Engineer: A lysine on one of the target's helices sits between two acidic side chains of our antibody Fv. The target is an ACT domain-containing protein from Actinomycetes.

Its sequence is: MSLGVAEPDLDVPDCDGPDGDVPERAGRTVTVFTARVVETRGLLARIAVQLNPYDVRELALSLEDNQLQVTVEGNGFDANRVAARLDKIVGVLDVTYS

The starting design is: VH: EVQLEQSGAELMKPGASVKISCKATGYTYTPNDAEWIKQRPGHSLEWIGEIFVDNEEPYYNEKVKGKVTFTADASSNTAYMQLSSLTSEDSAVYYCARDHSQEDYWGQGTTLTVSS VL: DIELTQSPATLSVTPGDSVSLSCRASQSIDLVLHWYQQKSHESPRLLIKYASISLSGIPSRFSGSGSGTDFTLSINSVETEDFGVYFCQQDIEYPFTFGGGTKLDIK

Computed backbone of the complex, before any changes:
Amino acid sequence: MSLGVAEPDLDVPDCDGPDGDVPERAGRTVTVFTARVVETRGLLARIAVQLNPYDVRELALSLEDNQLQVTVEGNGFDANRVAARLDKIVGVLDVTYS
Amino acid sequence: EVQLEQSGAELMKPGASVKISCKATGYTYTPNDAEWIKQRPGHSLEWIGEIFVDNEEPYYNEKVKGKVTFTADASSNTAYMQLSSLTSEDSAVYYCARDHSQEDYWGQGTTLTVSS
Amino acid sequence: DIELTQSPATLSVTPGDSVSLSCRASQSIDLVLHWYQQKSHESPRLLIKYASISLSGIPSRFSGSGSGTDFTLSINSVETEDFGVYFCQQDIEYPFTFGGGTKLDIK
Repeated sequence: MSLGVAEPDLDVPDCDGPDGDVPERAGRTVTVFTARVVETRGLLARIAVQLNPYDVRELALSLEDNQLQVTVEGNGFDANRVAARLDKIVGVLDVTYS
Repeated sequence: EVQLEQSGAELMKPGASVKISCKATGYTYTPNDAEWIKQRPGHSLEWIGEIFVDNEEPYYNEKVKGKVTFTADASSNTAYMQLSSLTSEDSAVYYCARDHSQEDYWGQGTTLTVSS
Repeated sequence: DIELTQSPATLSVTPGDSVSLSCRASQSIDLVLHWYQQKSHESPRLLIKYASISLSGIPSRFSGSGSGTDFTLSINSVETEDFGVYFCQQDIEYPFTFGGGTKLDIK
């Protein structure tokens, strides 16, 4: 039943990518992580603990839609590392980010 | 089903270098985070560090600083660990592992023996 | 580094006994404590994640409890296949660390 993986809208991703010029200059990066969830008991607590090192701007967990969305804001964090931490949480699956 | 296949046992002399491989195969999801663990005979498990196979971003336990180098090849889904300036303290079984929310995957281990 | 101290170092039991294995962390790790089993000449196998959550396929006789700094792995009615070494591990903070292990000997 947890088929609710929706590709994030193709809305313009960000404003740090002008005309093929210089890219990842200074400034804070905002990354949105999306995952499917399959378990409810204790899940929120597990998610919160694993996100403590990061500046979480928004966290949305819908058990009805089996979906997790986390917005992390920061300077120079490694999105793969955040995704790996989320992927190791019992009940969190199919982690992607944009 | 994901399987982690490690390269074979190595017999090395002190001062040499060795590179151990860990290839992930299978058609199910393979976690991007490859971890390396050392186990000397009769000792506990020691976490050496990790590498993300898709971008080769490593993290090393401070205790192995200068001893170990991680690399990876995303096209073959293979992680590598190189140990340099080998001593008898490096004699151990080395495991690679990848886990995710529902299961963990461990390689079969690679035995390294360093003797004169 | 977060140190995990396991006790006892060795536990000798008769099949059918129930046992508890202890893991104590040097600082709070909330519930981010995992239990592994390693049988002789095998790779470790993850049994319990986040103190109390059994992975798929793990026999129900294994259960975990605890939070903060004190954690317990319980095995109800030990079977001969349970012989081996049990390790706890934390991955809340780098570097990730393992406990020293508890050897479960089947008499």

How should I read this interface?

Analyst: Every structure and outcome here is an in silico prediction, with binding judged from a model's score for the interface. Numbering runs sequentially along each chain, and residues not marked heavy or light are the target's. That lysine is Lys88, which forms salt bridges with heavy Asp33 and Glu35.

Engineer: The first round is heavy E50Q+D99Q. Heavy Glu50 grazes Arg81 and Lys88, while heavy Asp99 packs against Lys88. What happens?

Analyst: Computed binding goes down sharply, and no reliable pose emerges. Removing two negative charges beside basic residues probably weakens the attraction, though neither change can be blamed alone.

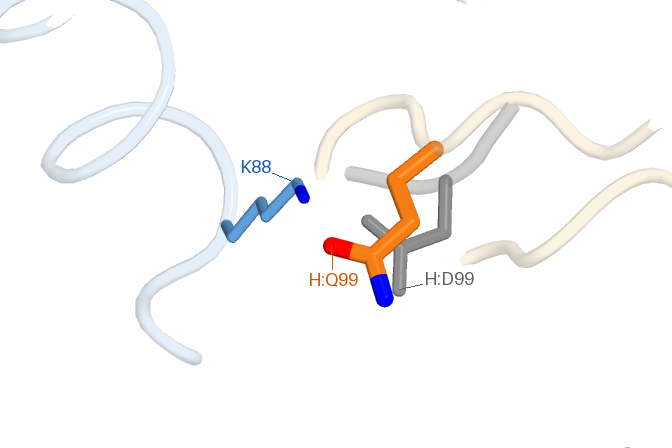
Heavy D99Q is overlaid near Lys88, with the old side chain gray, the new one orange and target residues blue. Only one of the repeated predictions is pictured each time, with dashes for its possible hydrogen bonds; a bond that most other predictions lack is treated as absent in the text.

Engineer: What about heavy S101W? That CDR-H3 serine makes a backbone-to-backbone hydrogen bond with Asp87.

Analyst: It is far inferior by the score, with no trustworthy placement. Where two backbones meet so closely, there may be no room for an indole.

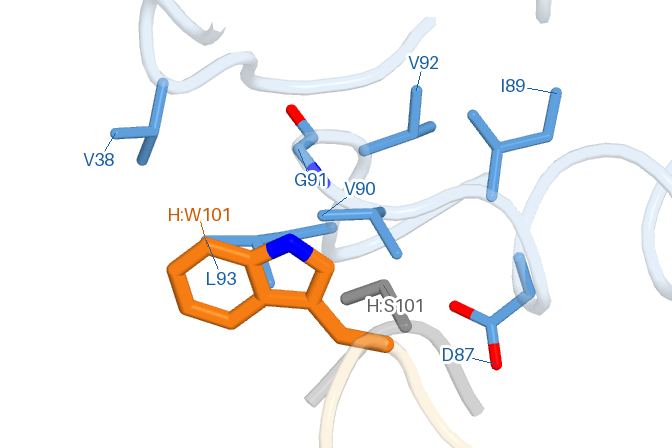
Heavy S101W is shown with Asp87 and the stretch from Ile89 to Leu93.

Engineer: Next is heavy H100S + light I53F. Heavy His100 rests on Asp87, and light Ile53, in CDR-L2, on Arg46 and Val90.

Analyst: Computed binding goes up, and this becomes the template. Heavy Ser100 only brushes Asp87 and Lys88, while light Phe53 keeps the old contacts and adds Thr40 and Arg41. A broad ring plausibly covers this patch better, but the serine may contribute too.

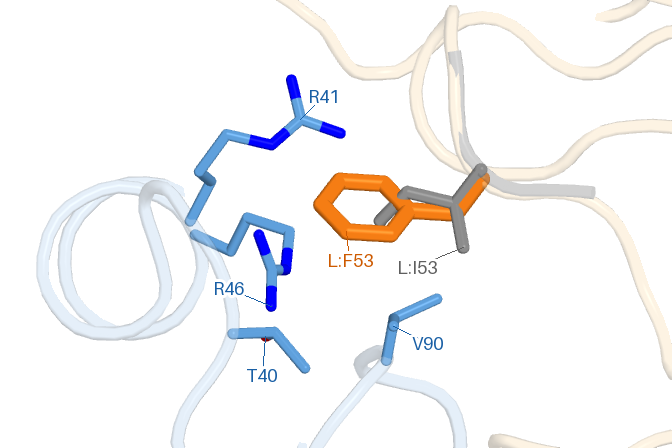
Light I53F is overlaid among Thr40, Arg41, Arg46 and Val90.

Engineer: And heavy E57A + light I92L? Heavy Glu57 lies close to Asp78, and light Ile92, in CDR-L3, touches Val49.

Analyst: The pair is superior by the score, so both carry forward. Heavy Ala57 hardly meets Asp78, and light Leu92 holds Val49 while its backbone hydrogen-bonds to Arg85. Relief of repulsion between two acids is a likely reason, although the changes aren't separated.

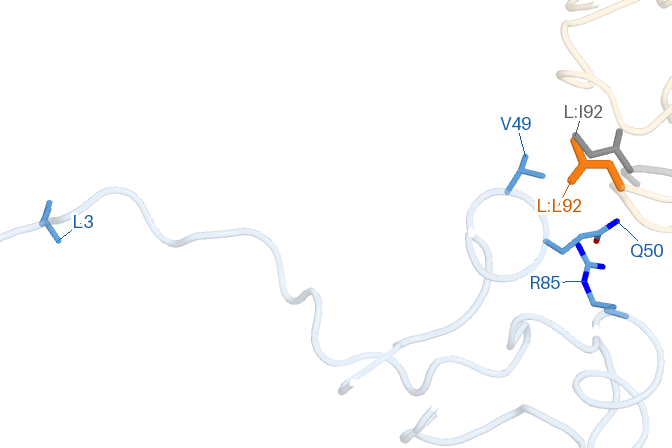
Light I92L is shown with Val49, Gln50 and Arg85.

Engineer: Light Y50F+F53Y moves a hydroxyl between rings. Light Tyr50 hydrogen-bonds to Gln50 and lies against Arg46, Ile89 and Val90; light Phe53 covers Arg41, Arg46 and Val90.

Analyst: Computed binding goes down. Light Phe50 still packs but cannot make the hydrogen bond, light Tyr53 retains only Val90, and light Leu92 leaves Val49. The hydroxyl seems better placed where it has a partner, though either change could account for the drop.

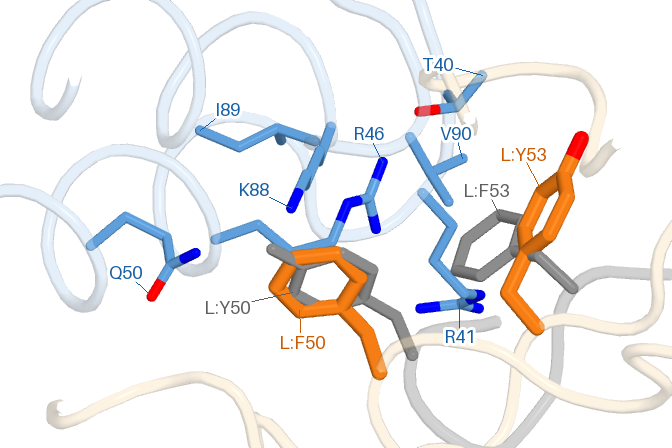
Light Y50F+F53Y is shown with Arg41, Arg46, Gln50, Ile89 and Val90.

Engineer: How does heavy N55D fare? The asparagine, in CDR-H2, hydrogen-bonds to Asn80.

Analyst: It is inferior by the score. The hydrogen bond survives, so the contacts don't explain the result. An added negative charge near Asp78 is one possibility.

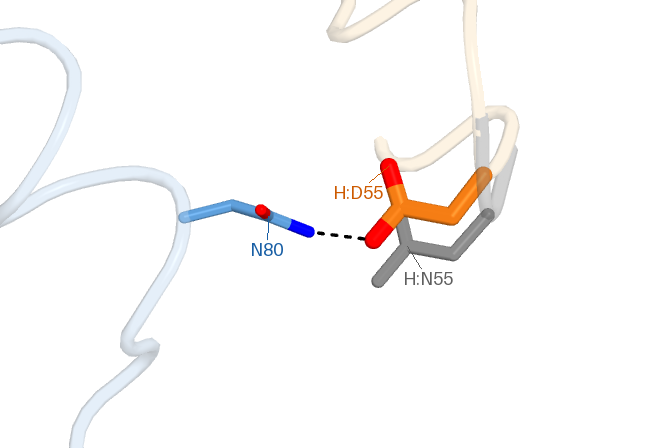
Heavy N55D is shown beside Asn80.

Engineer: Light D91N alters an aspartate that makes only glancing contact with Gln50, Arg85 and Lys88.

Analyst: Computed binding goes down steeply, and the complex has no dependable pose. Asparagine has nearly the same shape, which suggests the charge matters. It can attract Arg85 and Lys88 without close packing.

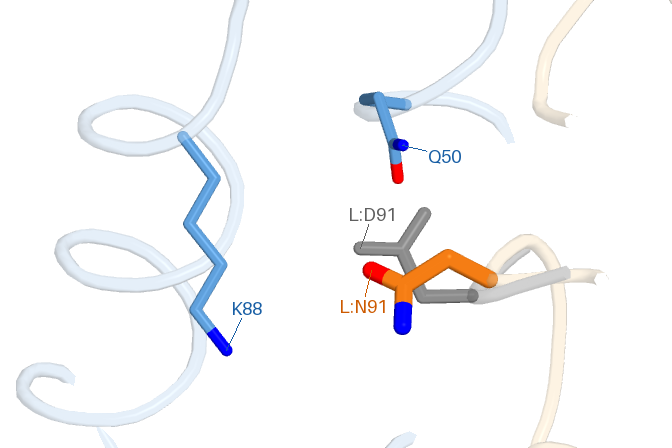
Light D91N is overlaid near Gln50 and Lys88.

Engineer: Then light F53L, replacing the ring that lies on Arg41, Arg46 and Val90?

Analyst: By the score, it is much inferior. Light Leu53 keeps Arg46 and Val90 but misses Arg41, and a new backbone hydrogen bond from heavy Pro58 to Arg81 doesn't compensate. This isolated change supports phenylalanine here, perhaps for its reach and its flat face against the arginines.

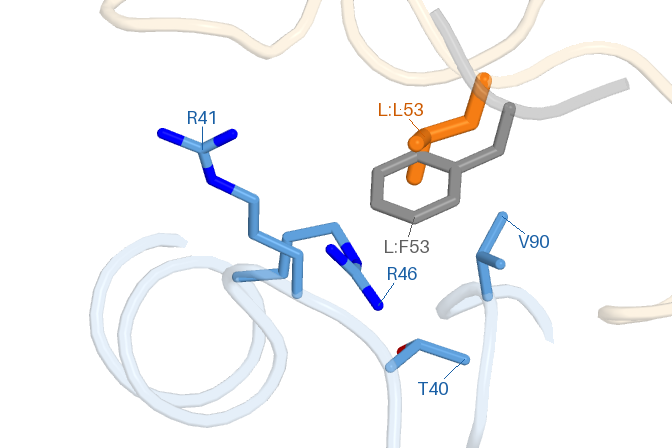
Light F53L is shown with Thr40, Arg41, Arg46 and Val90.

Engineer: Heavy F52I replaces a CDR-H2 ring that sits against Asn80, Arg81 and Ala84.

Analyst: Computed binding goes up, giving a new template. Heavy Ile52 keeps Asn80 and Arg81. Heavy Tyr29 now packs against Asp87 and hydrogen-bonds to it, and heavy Asp33 trades its packing on Ala84 for Lys88. Heavy Asn55 loses its bond to Asn80, and heavy Tyr59 leaves Arg81. The smaller side chain may let the heavy loops settle more favorably along the helix.

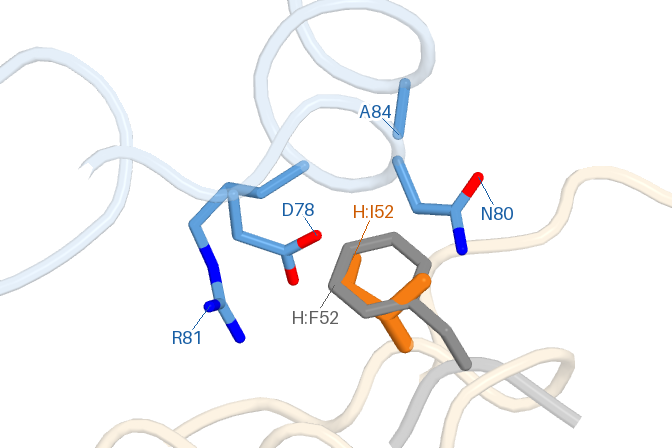
Heavy F52I is shown with Asp78, Asn80, Arg81 and Ala84.

Engineer: What of heavy E50Q + light V32Q? Heavy Glu50 now has a salt bridge with Arg81, and light Val32 skims Val49 and Gln50.

Analyst: That is far inferior by the score. The pose shifts, and neither glutamine finds a lasting contact. Light Tyr50 loses its bond to Gln50, light Phe53 leaves Thr40, and light Leu92 leaves Val49. The missing salt bridge is a plausible cause, but heavy E50Q never appears alone.

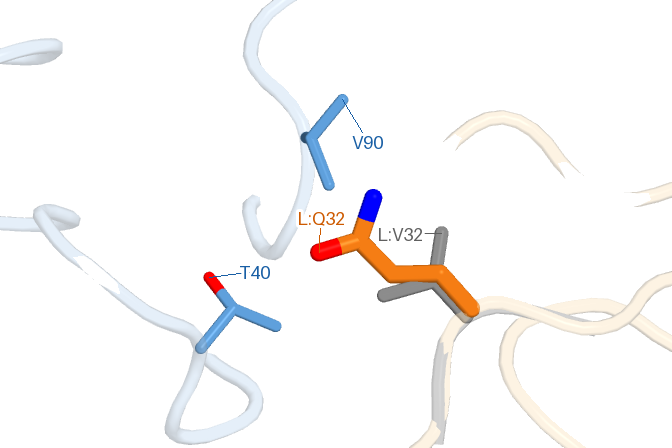
Light V32Q is overlaid in a view that includes Thr40 and Val90.

Engineer: Take heavy S101G. The serine now bonds to the backbone of Val92 as well as that of Asp87.

Analyst: Computed binding is about level, and the template keeps serine. Glycine preserves the Asp87 bond, which needs no side chain, and gives up the one to Val92. That second bond appears dispensable.

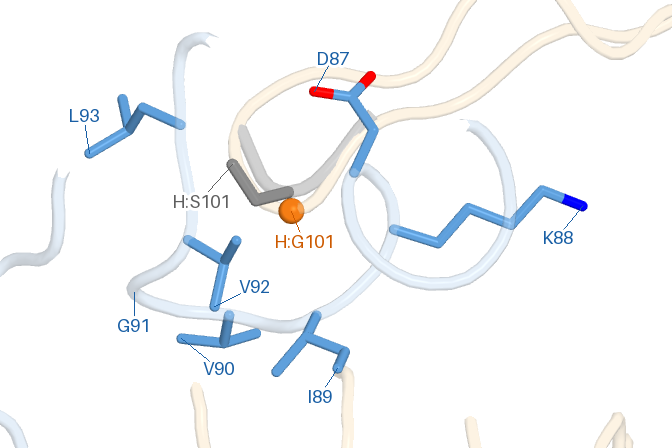
Heavy S101G is shown with the stretch from Asp87 to Leu93.

Engineer: And heavy S101V+Q102Y? Heavy Ser101 has those same bonds, and heavy Gln102 leans on Leu93.

Analyst: Computed binding goes down a long way, with no convincing pose. Branched valine may crowd the backbone pairing, consistent with the tryptophan and glycine results, but the tyrosine could also be responsible.

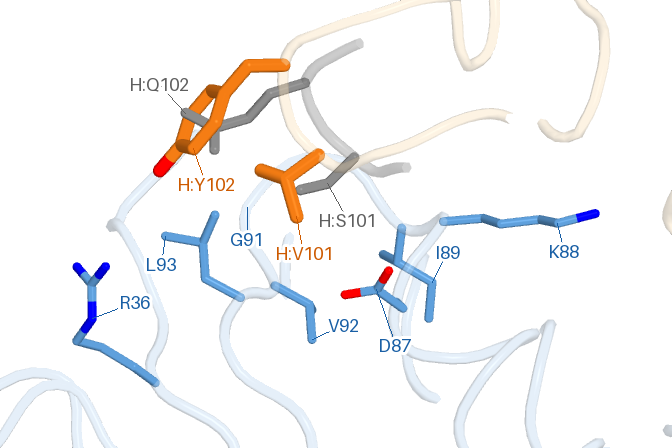
Heavy S101V+Q102Y is overlaid near Asp87, Val92 and Leu93.

Engineer: In light S52G+L92F, light Ser52 starts with a hydrogen bond to Arg41. Light Leu92 has Val49 and its backbone bond to Arg85.

Analyst: The score is essentially unchanged, and neither change is kept. Light Gly52 makes no stable contact, and light Phe92 keeps Val49 without the Arg85 bond. Unless the effects cancel, both hydrogen bonds look optional.

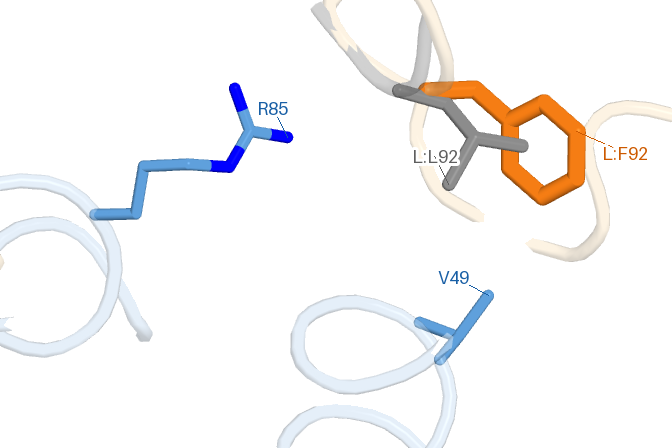
Light L92F is shown with Val49 and Arg85.

Engineer: Light K49D reverses a framework charge. That lysine hydrogen-bonds to the backbone of Lys88 and lies along Val90.

Analyst: It is markedly inferior by the score. Light Asp49 forms a salt bridge with Arg46, but the pose moves. Heavy Glu50 pairs with Lys88 and some earlier contacts return, while heavy Tyr29 leaves Asp87 and heavy Ile52 leaves Asn80. Aspartate cannot donate to a backbone carbonyl as lysine does, and its new partner may draw the binder out of position.

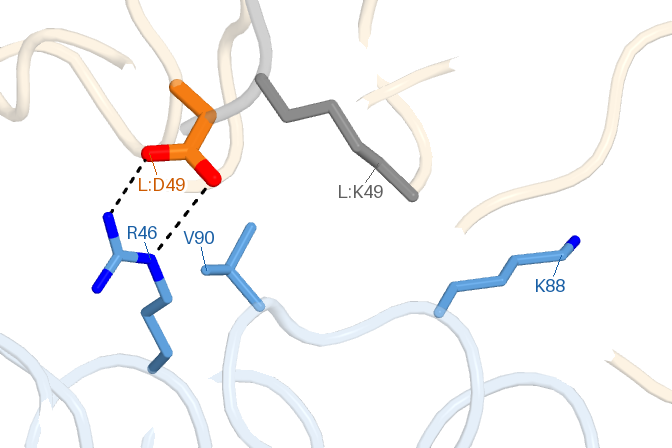
Light K49D is shown with Arg46, Lys88 and Val90.

Engineer: How about heavy P58V+S100P? Heavy Pro58 is just in reach of Arg81, and heavy Ser100 of Asp87 and Lys88.

Analyst: Computed binding goes down heavily, and no pose is credible. Such light contacts don't explain it. Removing one proline and adding another could reshape either loop, including the backbone that meets Asp87.

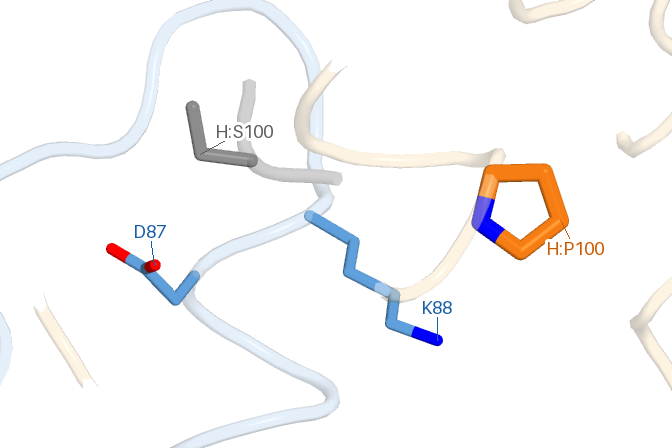
Heavy S100P is overlaid near Asp87 and Lys88.

Engineer: And light L92E+Y94N? Light Leu92 engages Val49 and Arg85, while light Tyr94 only brushes Arg81 and Arg85.

Analyst: This variant is inferior by the score. Light Glu92 scarcely reaches Val49 or Arg85, and light Asn94 grazes Arg81. Heavy Tyr59 gains contacts with Asp78 and Arg81, while heavy Ala57 loses a backbone bond to Arg81. Losing nonpolar cover on Val49 may be the cost, though the tyrosine goes at the same time.

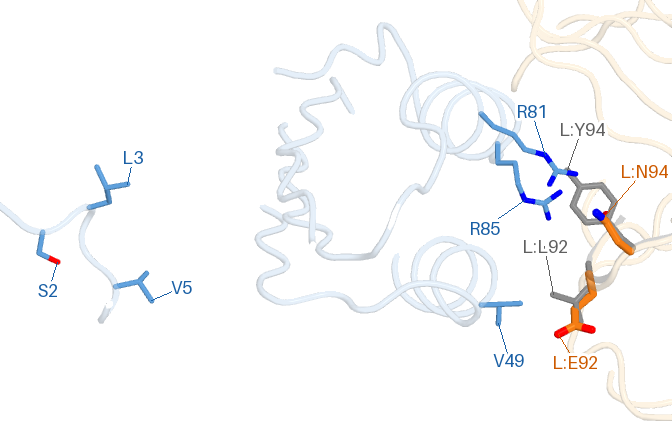
Light L92E+Y94N is shown with Val49, Arg81 and Arg85.

Engineer: Which design comes out best overall?

Analyst: The template with heavy F52I+E57A+H100S and light I53F+I92L. It is far superior to the start by the score, and its predicted interface is confident.

Its sequence is: VH: EVQLEQSGAELMKPGASVKISCKATGYTYTPNDAEWIKQRPGHSLEWIGEIIVDNEAPYYNEKVKGKVTFTADASSNTAYMQLSSLTSEDSAVYYCARDSSQEDYWGQGTTLTVSS VL: DIELTQSPATLSVTPGDSVSLSCRASQSIDLVLHWYQQKSHESPRLLIKYASFSLSGIPSRFSGSGSGTDFTLSINSVETEDFGVYFCQQDLEYPFTFGGGTKLDIK

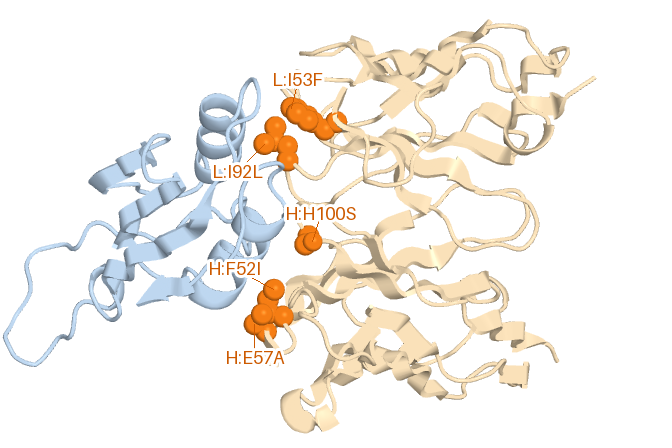
The whole final complex has the target in pale blue, the binder in pale orange and the side chains that differ from the start as orange spheres.

Engineer: So what does this target want from a binder?

Analyst: The predictions favor acids facing its basic helix: heavy Asp33, Glu35 and Asp99 around Lys88, heavy Glu50 at Arg81, and light Asp91 nearby. They favor a small residue at heavy 101, where the backbone pairs with Asp87, and isoleucine over phenylalanine at heavy 52, with heavy Tyr29 reaching Asp87.

Around Arg46 and Val90, they prefer light Phe53, light Tyr50 bonded to Gln50, and light Lys49 holding the Lys88 backbone. Val49 appears to suit a nonpolar residue at light 92.

They weigh against neutralizing the acids that face the helix, placing acids at heavy 55 or light 49, and adding bulk at heavy 101. With less certainty, since these come from paired changes, they also discourage an acid at heavy 57 and moving prolines in the heavy loops.